Reshaping a nanobody against the helical face of a ParE toxin

The surface covered by this nanobody lies mostly on helices of its target, a ParE1/3/4 family toxin from Rhodobacterales. Greasy leucine and isoleucine side chains form its middle, with a row of glutamates along one side. Basic residues and the loop at the start of the target chain complete it. ParE proteins are best known as the toxin halves of bacterial toxin–antitoxin pairs. All structures here are predicted, and every effect on binding is a computed judgement, taken from how a structure prediction model rates the interface, not a measurement.

Target, ParE1/3/4 toxin: MRLRPRARADLLAIRDWGTERWGEDRAKEFLEGLIEAIERLEAHPEMGRPREAFGAGLRSIRHRGYVIFYEIDGGRPVIVAVIHERRNLAALQFGDALESE
Starting nanobody: QVQLVESGGGLVQPGRSLRLSCAASGYDIRDDRSAWYRQAPGKQRELVASIRVLGLTNYADSVKGRFTISRDNGKNTVYLQMNSLKPEDTAVYYCNVRKGKYWGQGTQVTVSS

Modelled complex:
């Protein structure tokens, strides 16, 4: 899979938060579920919902309260961000999903 | 062109160790799921160990505490350290990168007295 720096940071933050709240075993299980959902995008890059309002060419899938934002580049998904659906939708409208390097 | 080349298999006595390597070329494996599977004659291929993004590892119950999967991103290589080998570990071991996508040709591991 290909991860933008923001997406990697989001996954690390989810791991750390889950470890503090549920302990390492449950946090690992939850994180594995998110990663498996991302891995399915490799086989089916267009399975996600178009999210043009957040940026041209952005798509998303959901997994257990998180929205996984991605774009398709060279027929492969590039993960842009992994955002909890209740906390950060407004923040995404400031271009957090339009990361550049 | 993506190639996965396994090495390190062989014939060993019970209780000894082997280290398998899977060198990838034509594809950067850094953030993808890499896994070792094994298949004994007449049996279905089974997952032995996996390593995912952020270094998350998983093991079959039958190998926990004896086998260790690792990855060297600088060498684009996945390893399986197999300690305390048992006759039931006898199988062809296959490297897989991106669940179901890229496979090596396999390396034979035989544990026999």
């Amino acid at each position: 899979m290909r991860l933008r720096p923001r997406a990697r940071a989001d996954l690390l933050a989810i791991r750390d938060w889950g470890t503090e709240r549920w302990g390492e075993d449950r946090a690992k299980e939850f994180l594995e579920g998110l990663i498996e959902a991302i891995e399915r995008l490799e086989a089916h890059p267009e399975m996600g919902r178009p999210r043009e309002a957040f940026g041209a060419g952005l798509r998303s899938i959901r997994h257990r309260g998180y929205v996984i934002f991605y774009e398709i580049d060279g027929g492969r998904p590039v993960i842009v961000a992994v955002i909890h659906e209740r906390r950060n939708l407004a923040a995404l409208q400031f271009g957090d999903a339009l990361e550049s390097e | 062109q993506v190639q996965l080349v396994e090495s390190g298999g062989g014939l060993v006595q019970p209780g000894r160790s082997l280290r398998l390597s899977c060198a990838a070329s034509g594809y950067d494996i850094r953030d993808d799921r890499s896994a070792w599977y094994r298949q004994a004659p007449g049996k279905q291929r089974e997952l032995v160990a996996s390593i995912r993004v952020l270094g998350l590892t998983n093991y079959a119950d039958s190998v926990k505490g004896r086998f260790t999967i690792s990855r060297d991103n600088g060498k684009n290589t996945v390893y399986l350290q197999m300690n305390s080998l048992k006759p039931e570990d006898t199988a062809v071991y296959y490297c897989n990168v991106r669940k179901g996508k890229y496979w090596g040709q396999g390396t034979q591991v035989t544990v026999s007295s």

Residues are numbered sequentially along each chain as shown, not by an antibody scheme. In the starting design, CDR1 of the binder places Tyr27 against the target's Arg76, with a hydrogen bond, and pairs Asp31 with the target's Arg8 in a salt bridge. Binder Asp32 hydrogen-bonds to the backbone of target Met1 but sits near Glu42, a like charge. In CDR2, Arg52 forms salt bridges with target Glu36 and Glu39, Val53 rests on Met1 and Ile35, Leu54 on Leu11 and Leu12, and Leu56 on Lys28, Leu31 and Ile35. The backbone of Thr57 hydrogen-bonds to target Lys28. In CDR3, Arg98 forms a salt bridge with target Glu42, close to the like-charged Arg76, while Lys99 has no steady contact.

The first variant is Asp32Arg/Val53Ala/Lys99Tyr, and its predicted binding is stronger than that of the starting design. Arg32 now forms a salt bridge with target Glu42, where the old aspartate faced a like charge, and this reversal of charge probably helps. Ala53 keeps Ile35 but loses Met1, and Tyr99 gains a hydrogen bond to Glu39 and packs against it. Binder Arg98 gives up its salt bridge with Glu42. The three replacements come together, so their shares cannot be separated. All three are carried forward as the running best.

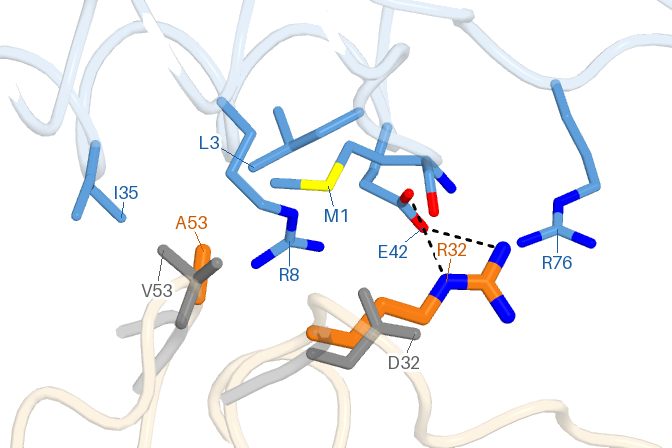
Asp32Arg and Val53Ala in close-up, with the old side chains gray, the new ones orange and target residues including Arg8, Ile35, Glu42 and Arg76 blue. These views use one predicted model apiece and draw its polar contacts as dashes; the text counts only contacts that most of the models share.

Next comes Asp31Glu/Leu54Phe/Asn58Lys/Tyr99Asn, for which predicted binding is far weaker than the running best, which therefore stands. Before the change, binder Asp31 bridges to target Arg8 and hydrogen-bonds to the backbone of Leu3, Leu54 fills a pocket of Arg8, Leu11, Leu12 and Leu31, Asn58 hydrogen-bonds to Lys28 and Glu32, and Tyr99 engages Glu39. The model no longer places the variant with confidence, so its new contacts cannot be read. Lysine at 58 would bring a positive charge near target Lys28, a possible cost, but the four changes are not isolated.

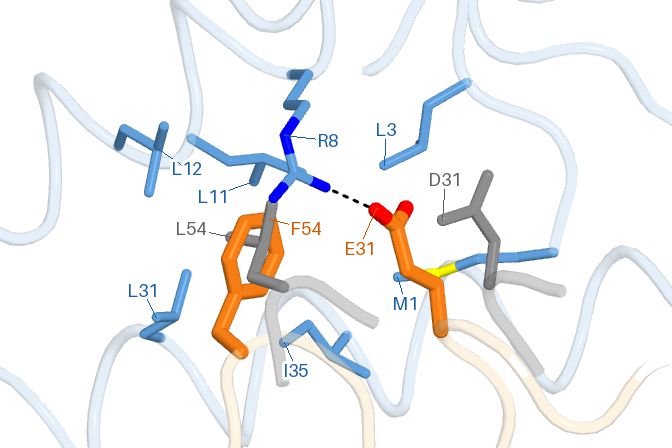
Asp31Glu and Leu54Phe beside target residues including Leu3, Arg8, Leu11, Leu12 and Ile35.

The variant Asp28Tyr/Asp31Gly/Leu54Ile/Leu56Ala also has far weaker predicted binding, and the running best is kept. Two acids disappear from CDR1: Asp28, which forms a salt bridge with target Arg76, and Asp31, which holds Arg8 and Leu3. In CDR2, Leu56 touches Leu31, Glu32 and Ile35, and alanine there is much smaller. Lost charge and lost greasy bulk may both contribute, though no reliable placement emerges and no single replacement can be blamed.

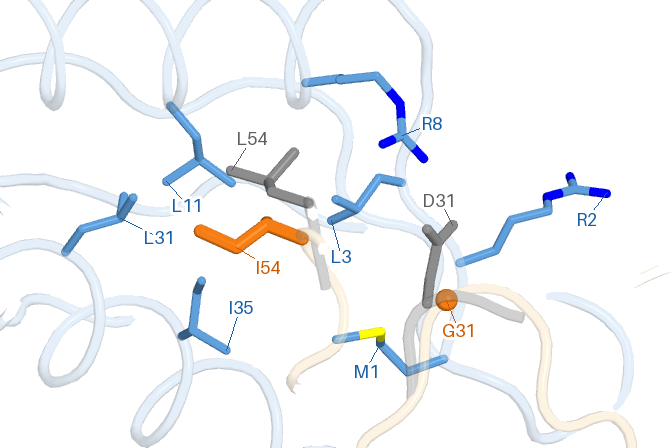
Asp31Gly and Leu54Ile, laid onto the earlier design's pose, near target residues including Leu3, Arg8, Leu11 and Ile35.

Leu54Val is tested by itself. Predicted binding is far weaker, so Leu54 stays in the running best. Here the interface can still be read: leucine touches target Arg8, Leu11, Leu12 and Leu31, whereas valine reaches only Leu11. The shorter side chain probably fills less of this greasy pocket in the present setting.

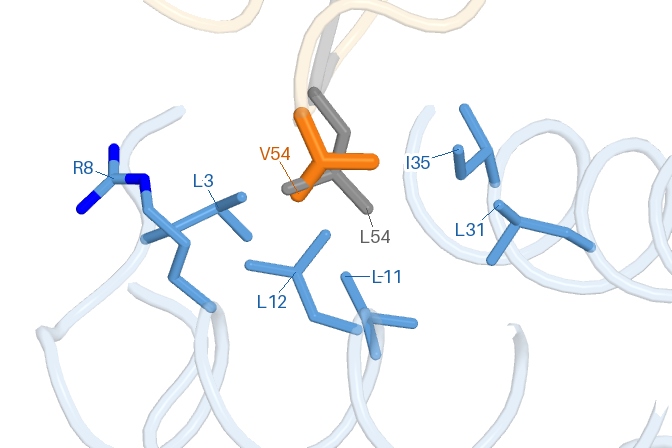
Leu54Val with target residues including Arg8, Leu11, Leu12 and Leu31.

Another single replacement, Asn58Tyr, makes predicted binding weaker, a plain loss but not as large as the preceding one. The running best keeps Asn58, whose hydrogen bonds reach target Lys28 and Glu32. Tyrosine makes no steady contact with the target, so its larger aromatic ring appears to be a poor substitute for the small polar amide here.

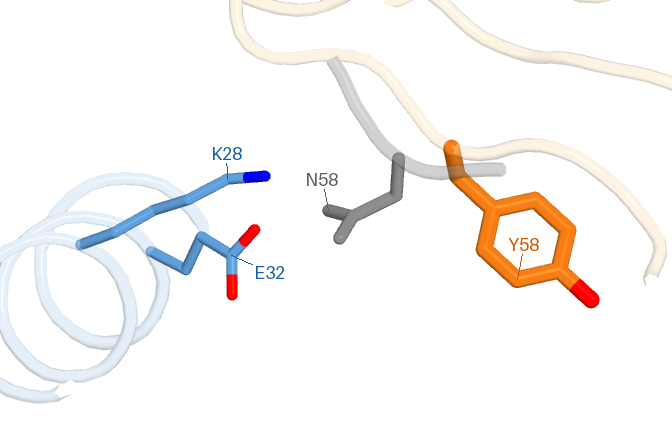
Asn58Tyr beside target Lys28 and Glu32.

With Asp28Thr/Asp31Glu/Leu54Pro, predicted binding is far weaker and nothing is carried forward. Threonine has no charge to replace the salt bridge between binder Asp28 and target Arg76. Glutamate at 31 keeps the charge that faces Arg8, while proline at 54 takes the place of a leucine with four target neighbors. The modelled position is too uncertain to show which change matters most; loss of the charge at 28 is one plausible contributor.

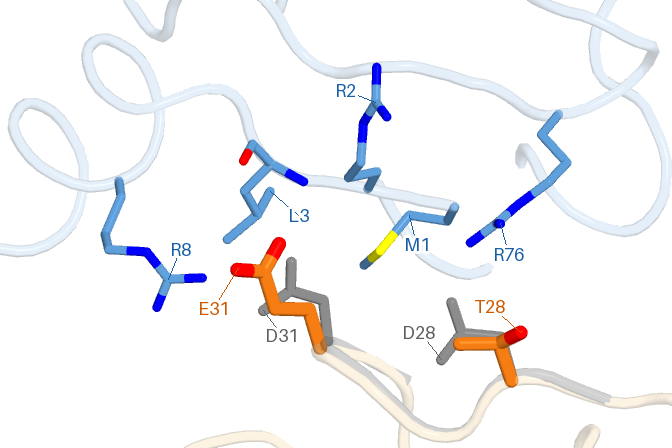
Asp28Thr and Asp31Glu, laid onto the earlier design's pose, near target residues including Arg2, Leu3, Arg8 and Arg76.

Asp31Ala isolates one of these CDR1 positions, and its predicted binding is far weaker than the running best, which remains unchanged. Asp31 forms a salt bridge with target Arg8, packs against Leu3 and hydrogen-bonds to that residue's backbone. Alanine has neither the charge nor the polar group for these roles, which probably explains the loss, although the variant's own pose is not dependable.

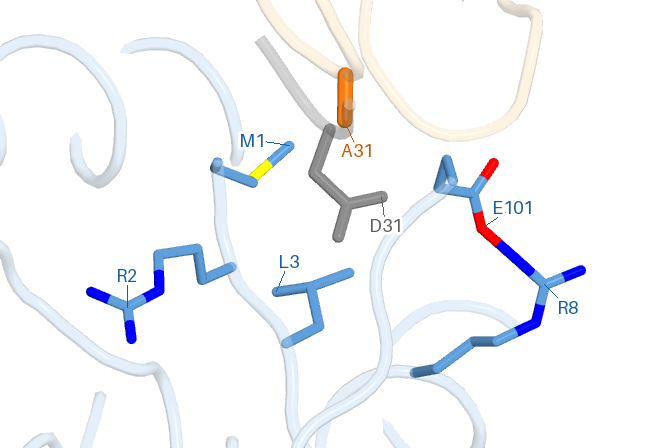
Asp31Ala with target residues including Met1, Leu3, Arg8 and Glu101.

The variant Arg30Ala/Arg32Tyr/Leu54Phe/Leu56Val returns to several positions at once. Its predicted binding is far weaker, and the running best holds. Arg30 has only marginal contact with target Met1, but Arg32 carries the salt bridge to Glu42, which an uncharged tyrosine cannot make. The two CDR2 leucines line the greasy patch around Leu11, Leu31 and Ile35. Losing the charge at 32 may hurt, but the combination hides its share, and the model offers no trustworthy new contacts.

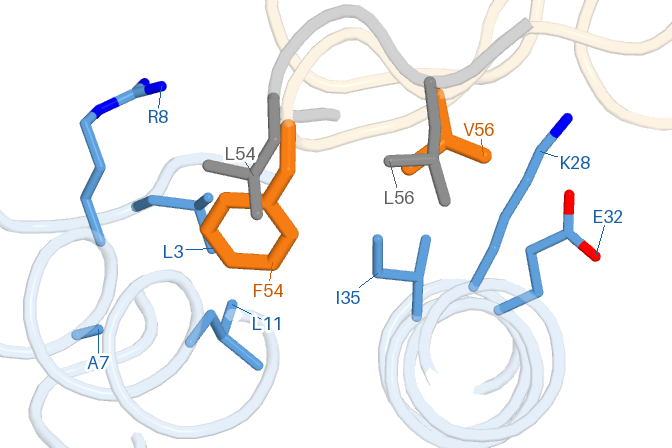
Leu54Phe and Leu56Val, laid onto the earlier design's pose, near target residues including Arg8, Leu11, Lys28 and Ile35.

Arg98Gly, in CDR3, is a single replacement that makes predicted binding stronger, and Gly98 enters the running best. Arg98 had only slight contact with target Glu42 and Ala43 after Arg32 took over the salt bridge to Glu42. Glycine makes no steady contact, while binder Arg32 now also packs against target Arg76. Removing a redundant positive charge may help, but the small change in contacts does not fully account for the gain.

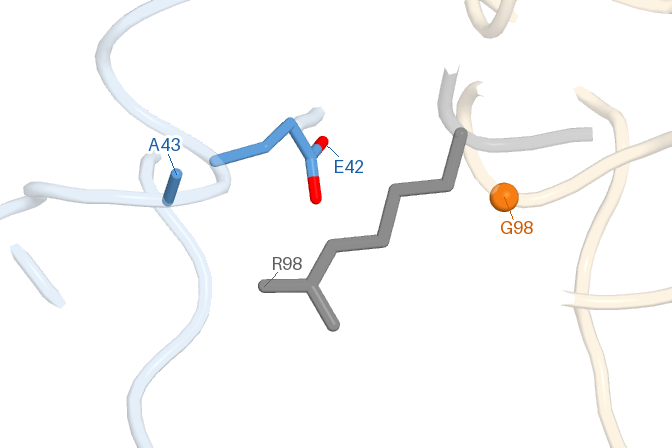
Arg98Gly beside target Glu42 and Ala43.

In Arg32Lys/Leu54Pro/Asn58Gln, each new side chain is tried on the updated design. Predicted binding is far weaker, and the running best is retained. Lysine keeps the positive charge that Arg32 offers target Glu42, and glutamine keeps the amide of Asn58, which hydrogen-bonds to Glu32. Proline replaces the leucine set among Arg8, Leu11, Leu12 and Leu31. That loss of greasy side chain may be the more damaging change, but this is only an inference, because the predicted pose is unreliable.

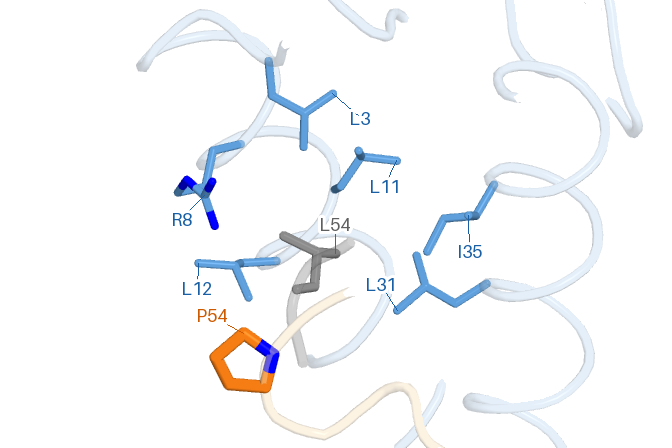
Leu54Pro, laid onto the earlier design's pose, near target residues including Arg8, Leu11, Leu12 and Leu31.

Ala53Phe, made alone, gives far weaker predicted binding, so Ala53 stays. The alanine rests lightly on target Ile35. Phenylalanine is also greasy but far larger, and the likeliest reading is that there is too little room for it. No confident arrangement is available to confirm this.

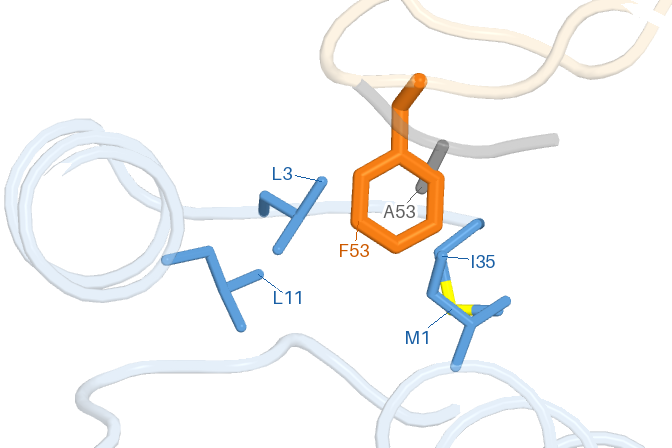
Ala53Phe with target Met1, Leu3, Leu11 and Ile35.

Four neighboring CDR2 positions change in Ala53Val/Leu54Val/Leu56Phe/Thr57Ser, and predicted binding is far weaker; the running best does not move. Ala53, Leu54 and Leu56 together cover Ile35, the Leu11–Leu12 pair, Leu31 and Lys28 on the target, while the backbone of Thr57 hydrogen-bonds to Lys28. The new side chains alter the sizes across the greasy patch, which may spoil the fit. Which of them does so is unresolved, and the contacts after the change are not legible.

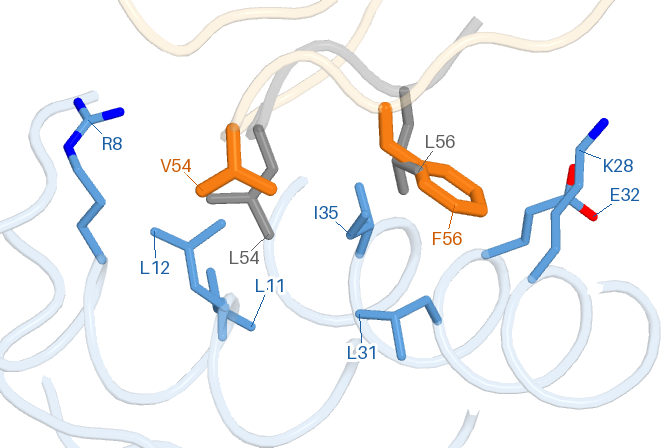
Leu54Val and Leu56Phe near target residues including Leu11, Leu12, Lys28, Leu31 and Ile35.

Far weaker predicted binding also follows from Arg33Lys/Leu54Gly/Leu56Val, and the running best is preserved. Arg33 only grazes target Glu39, and lysine keeps its charge. The CDR2 changes remove more: glycine has no side chain to occupy the pocket of Leu54, and valine is smaller than Leu56. Reduced greasy contact is a reasonable suspicion, though the edits are joined and the model gives no firm placement.

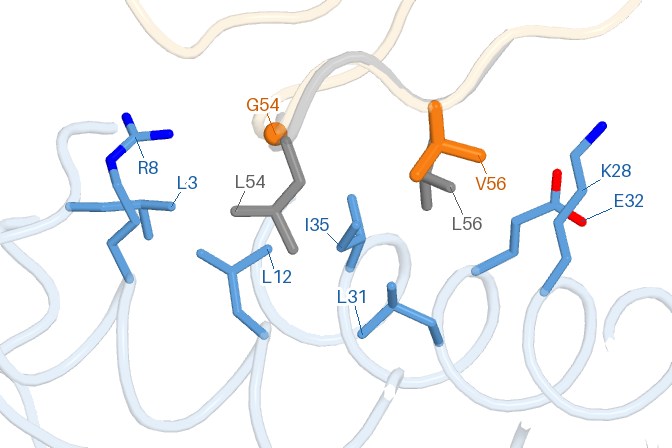
Leu54Gly and Leu56Val, laid onto the earlier design's pose, near target residues including Arg8, Leu12, Leu31 and Ile35.

The single replacement Arg52Ser brings far weaker predicted binding, and Arg52 remains in the running best. This arginine forms salt bridges with target Glu36 and Glu39 and packs on Ile35 and Glu36. Serine is short and uncharged, so it cannot replace those ionic contacts, which likely accounts for much of the loss. The variant's pose is itself uncertain.

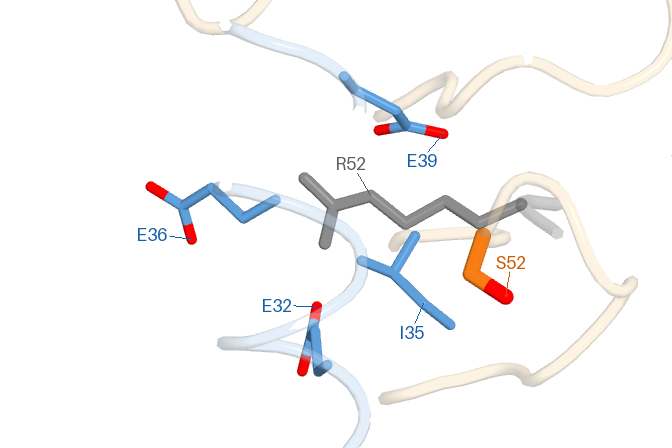
Arg52Ser beside target Glu32, Ile35, Glu36 and Glu39.

Asp28Glu/Arg30Glu/Asp31Glu/Leu54Val makes predicted binding stronger, and all four replacements are carried forward. Glu28 keeps the salt bridge with target Arg76 and adds one with Arg2; Glu31 keeps Arg8 and Leu3 but loses the hydrogen bond to the Leu3 backbone. Glu30 still barely meets Met1. Val54 touches Arg8, Leu11 and Leu12, more than valine managed alone in the earlier background. Extra negative charge near the target's arginines may help, but the group does not reveal which replacement matters. Some contacts are also lost, from binder Arg32 to Arg76 and from Arg52 to Glu36, although the salt bridges of Arg52 remain.

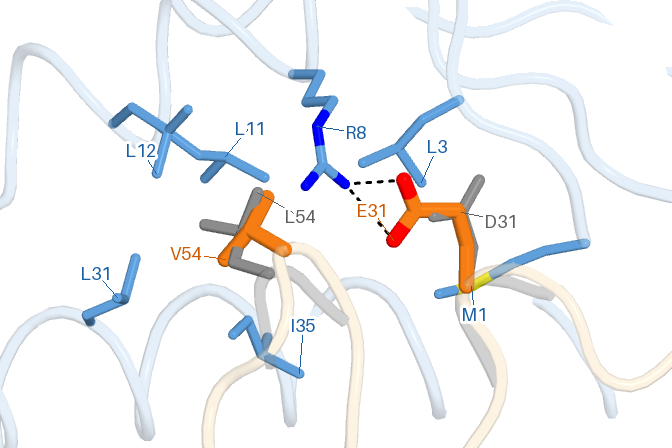
Asp31Glu and Leu54Val near target residues including Leu3, Arg8, Leu11 and Leu12.

For Arg32Gly/Arg52Gln/Leu56Gly, predicted binding is far weaker, leaving the running best as it was. The first two replacements remove the positive charges that meet target Glu42 and the Glu36–Glu39 pair. The third removes the leucine that covers Lys28, Leu31, Glu32 and Ile35. Loss of charge pairing is a likely contributor, though the three effects are merged and no confident pose separates them.

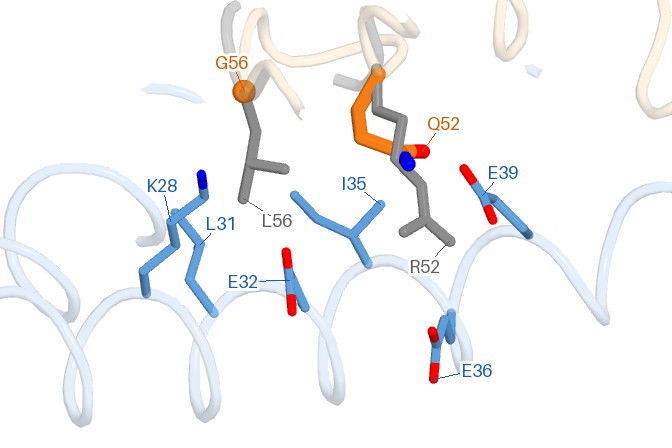
Arg52Gln and Leu56Gly, laid onto the earlier design's pose, near target residues including Lys28, Ile35, Glu36 and Glu39.

Ala53Ser is a small change made alone, yet predicted binding is far weaker and Ala53 is kept. Serine is close to alanine in size but polar, and it would face the greasy target Ile35. That mismatch may contribute, but the contacts do not explain so large an effect.

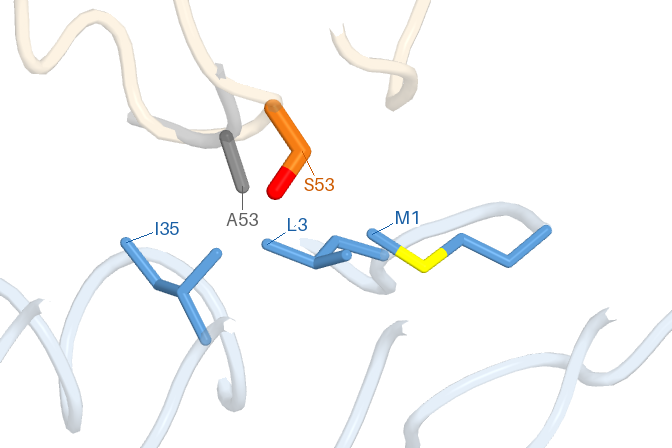
Ala53Ser, laid onto the earlier design's pose, near target Met1, Leu3 and Ile35.

The overall best is therefore the design that carries Asp28Glu, Arg30Glu, Asp31Glu, Asp32Arg, Val53Ala, Leu54Val, Arg98Gly and Lys99Tyr. Its predicted binding is far stronger than that of the starting nanobody, and its interface is modelled with confidence.

Best design: QVQLVESGGGLVQPGRSLRLSCAASGYEIEERRSAWYRQAPGKQRELVASIRAVGLTNYADSVKGRFTISRDNGKNTVYLQMNSLKPEDTAVYYCNVGYGKYWGQGTQVTVSS

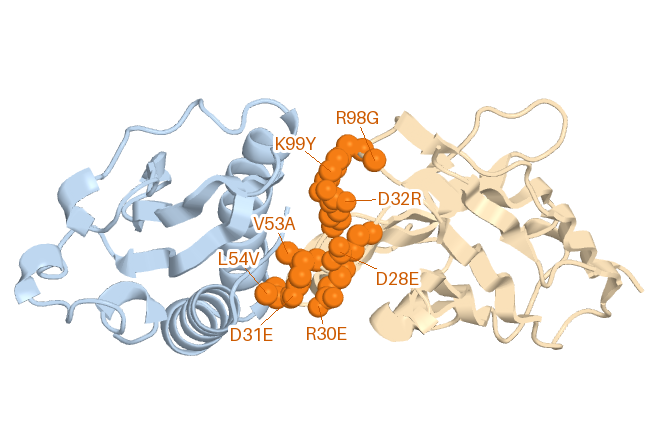
The whole complex, with the target pale blue, the binder pale orange and the side chains that differ from the start shown as orange spheres.

For this target, the predictions favor a binder whose charges mirror those of the surface. At 31 they favor an acid facing target Arg8: alanine alone fails, while glutamate is tolerated in the best design. An acid at 28 suits Arg76, and arginine at 32 suits Glu42, though both rest on combined edits. Arginine at 52, facing Glu36 and Glu39, has firmer support, since serine alone is far worse. Between these charges, position 53 favors alanine, with phenylalanine and serine each costly alone. Position 54 calls for a greasy side chain, but valine loses in one background and belongs to a gain in another, so context matters. Leucine at 56 outlasts every alternative, always in mixed variants. Asparagine at 58 is preferred to tyrosine, and the backbone contact at 57 is worth preserving. Tyrosine at 99 packs on Glu39 and Glu42 in the best design, while glycine at 98 is better than a spare arginine. What the predictions advise against is removing the paired charges at 31 and 52, or placing bulk or polarity at 53.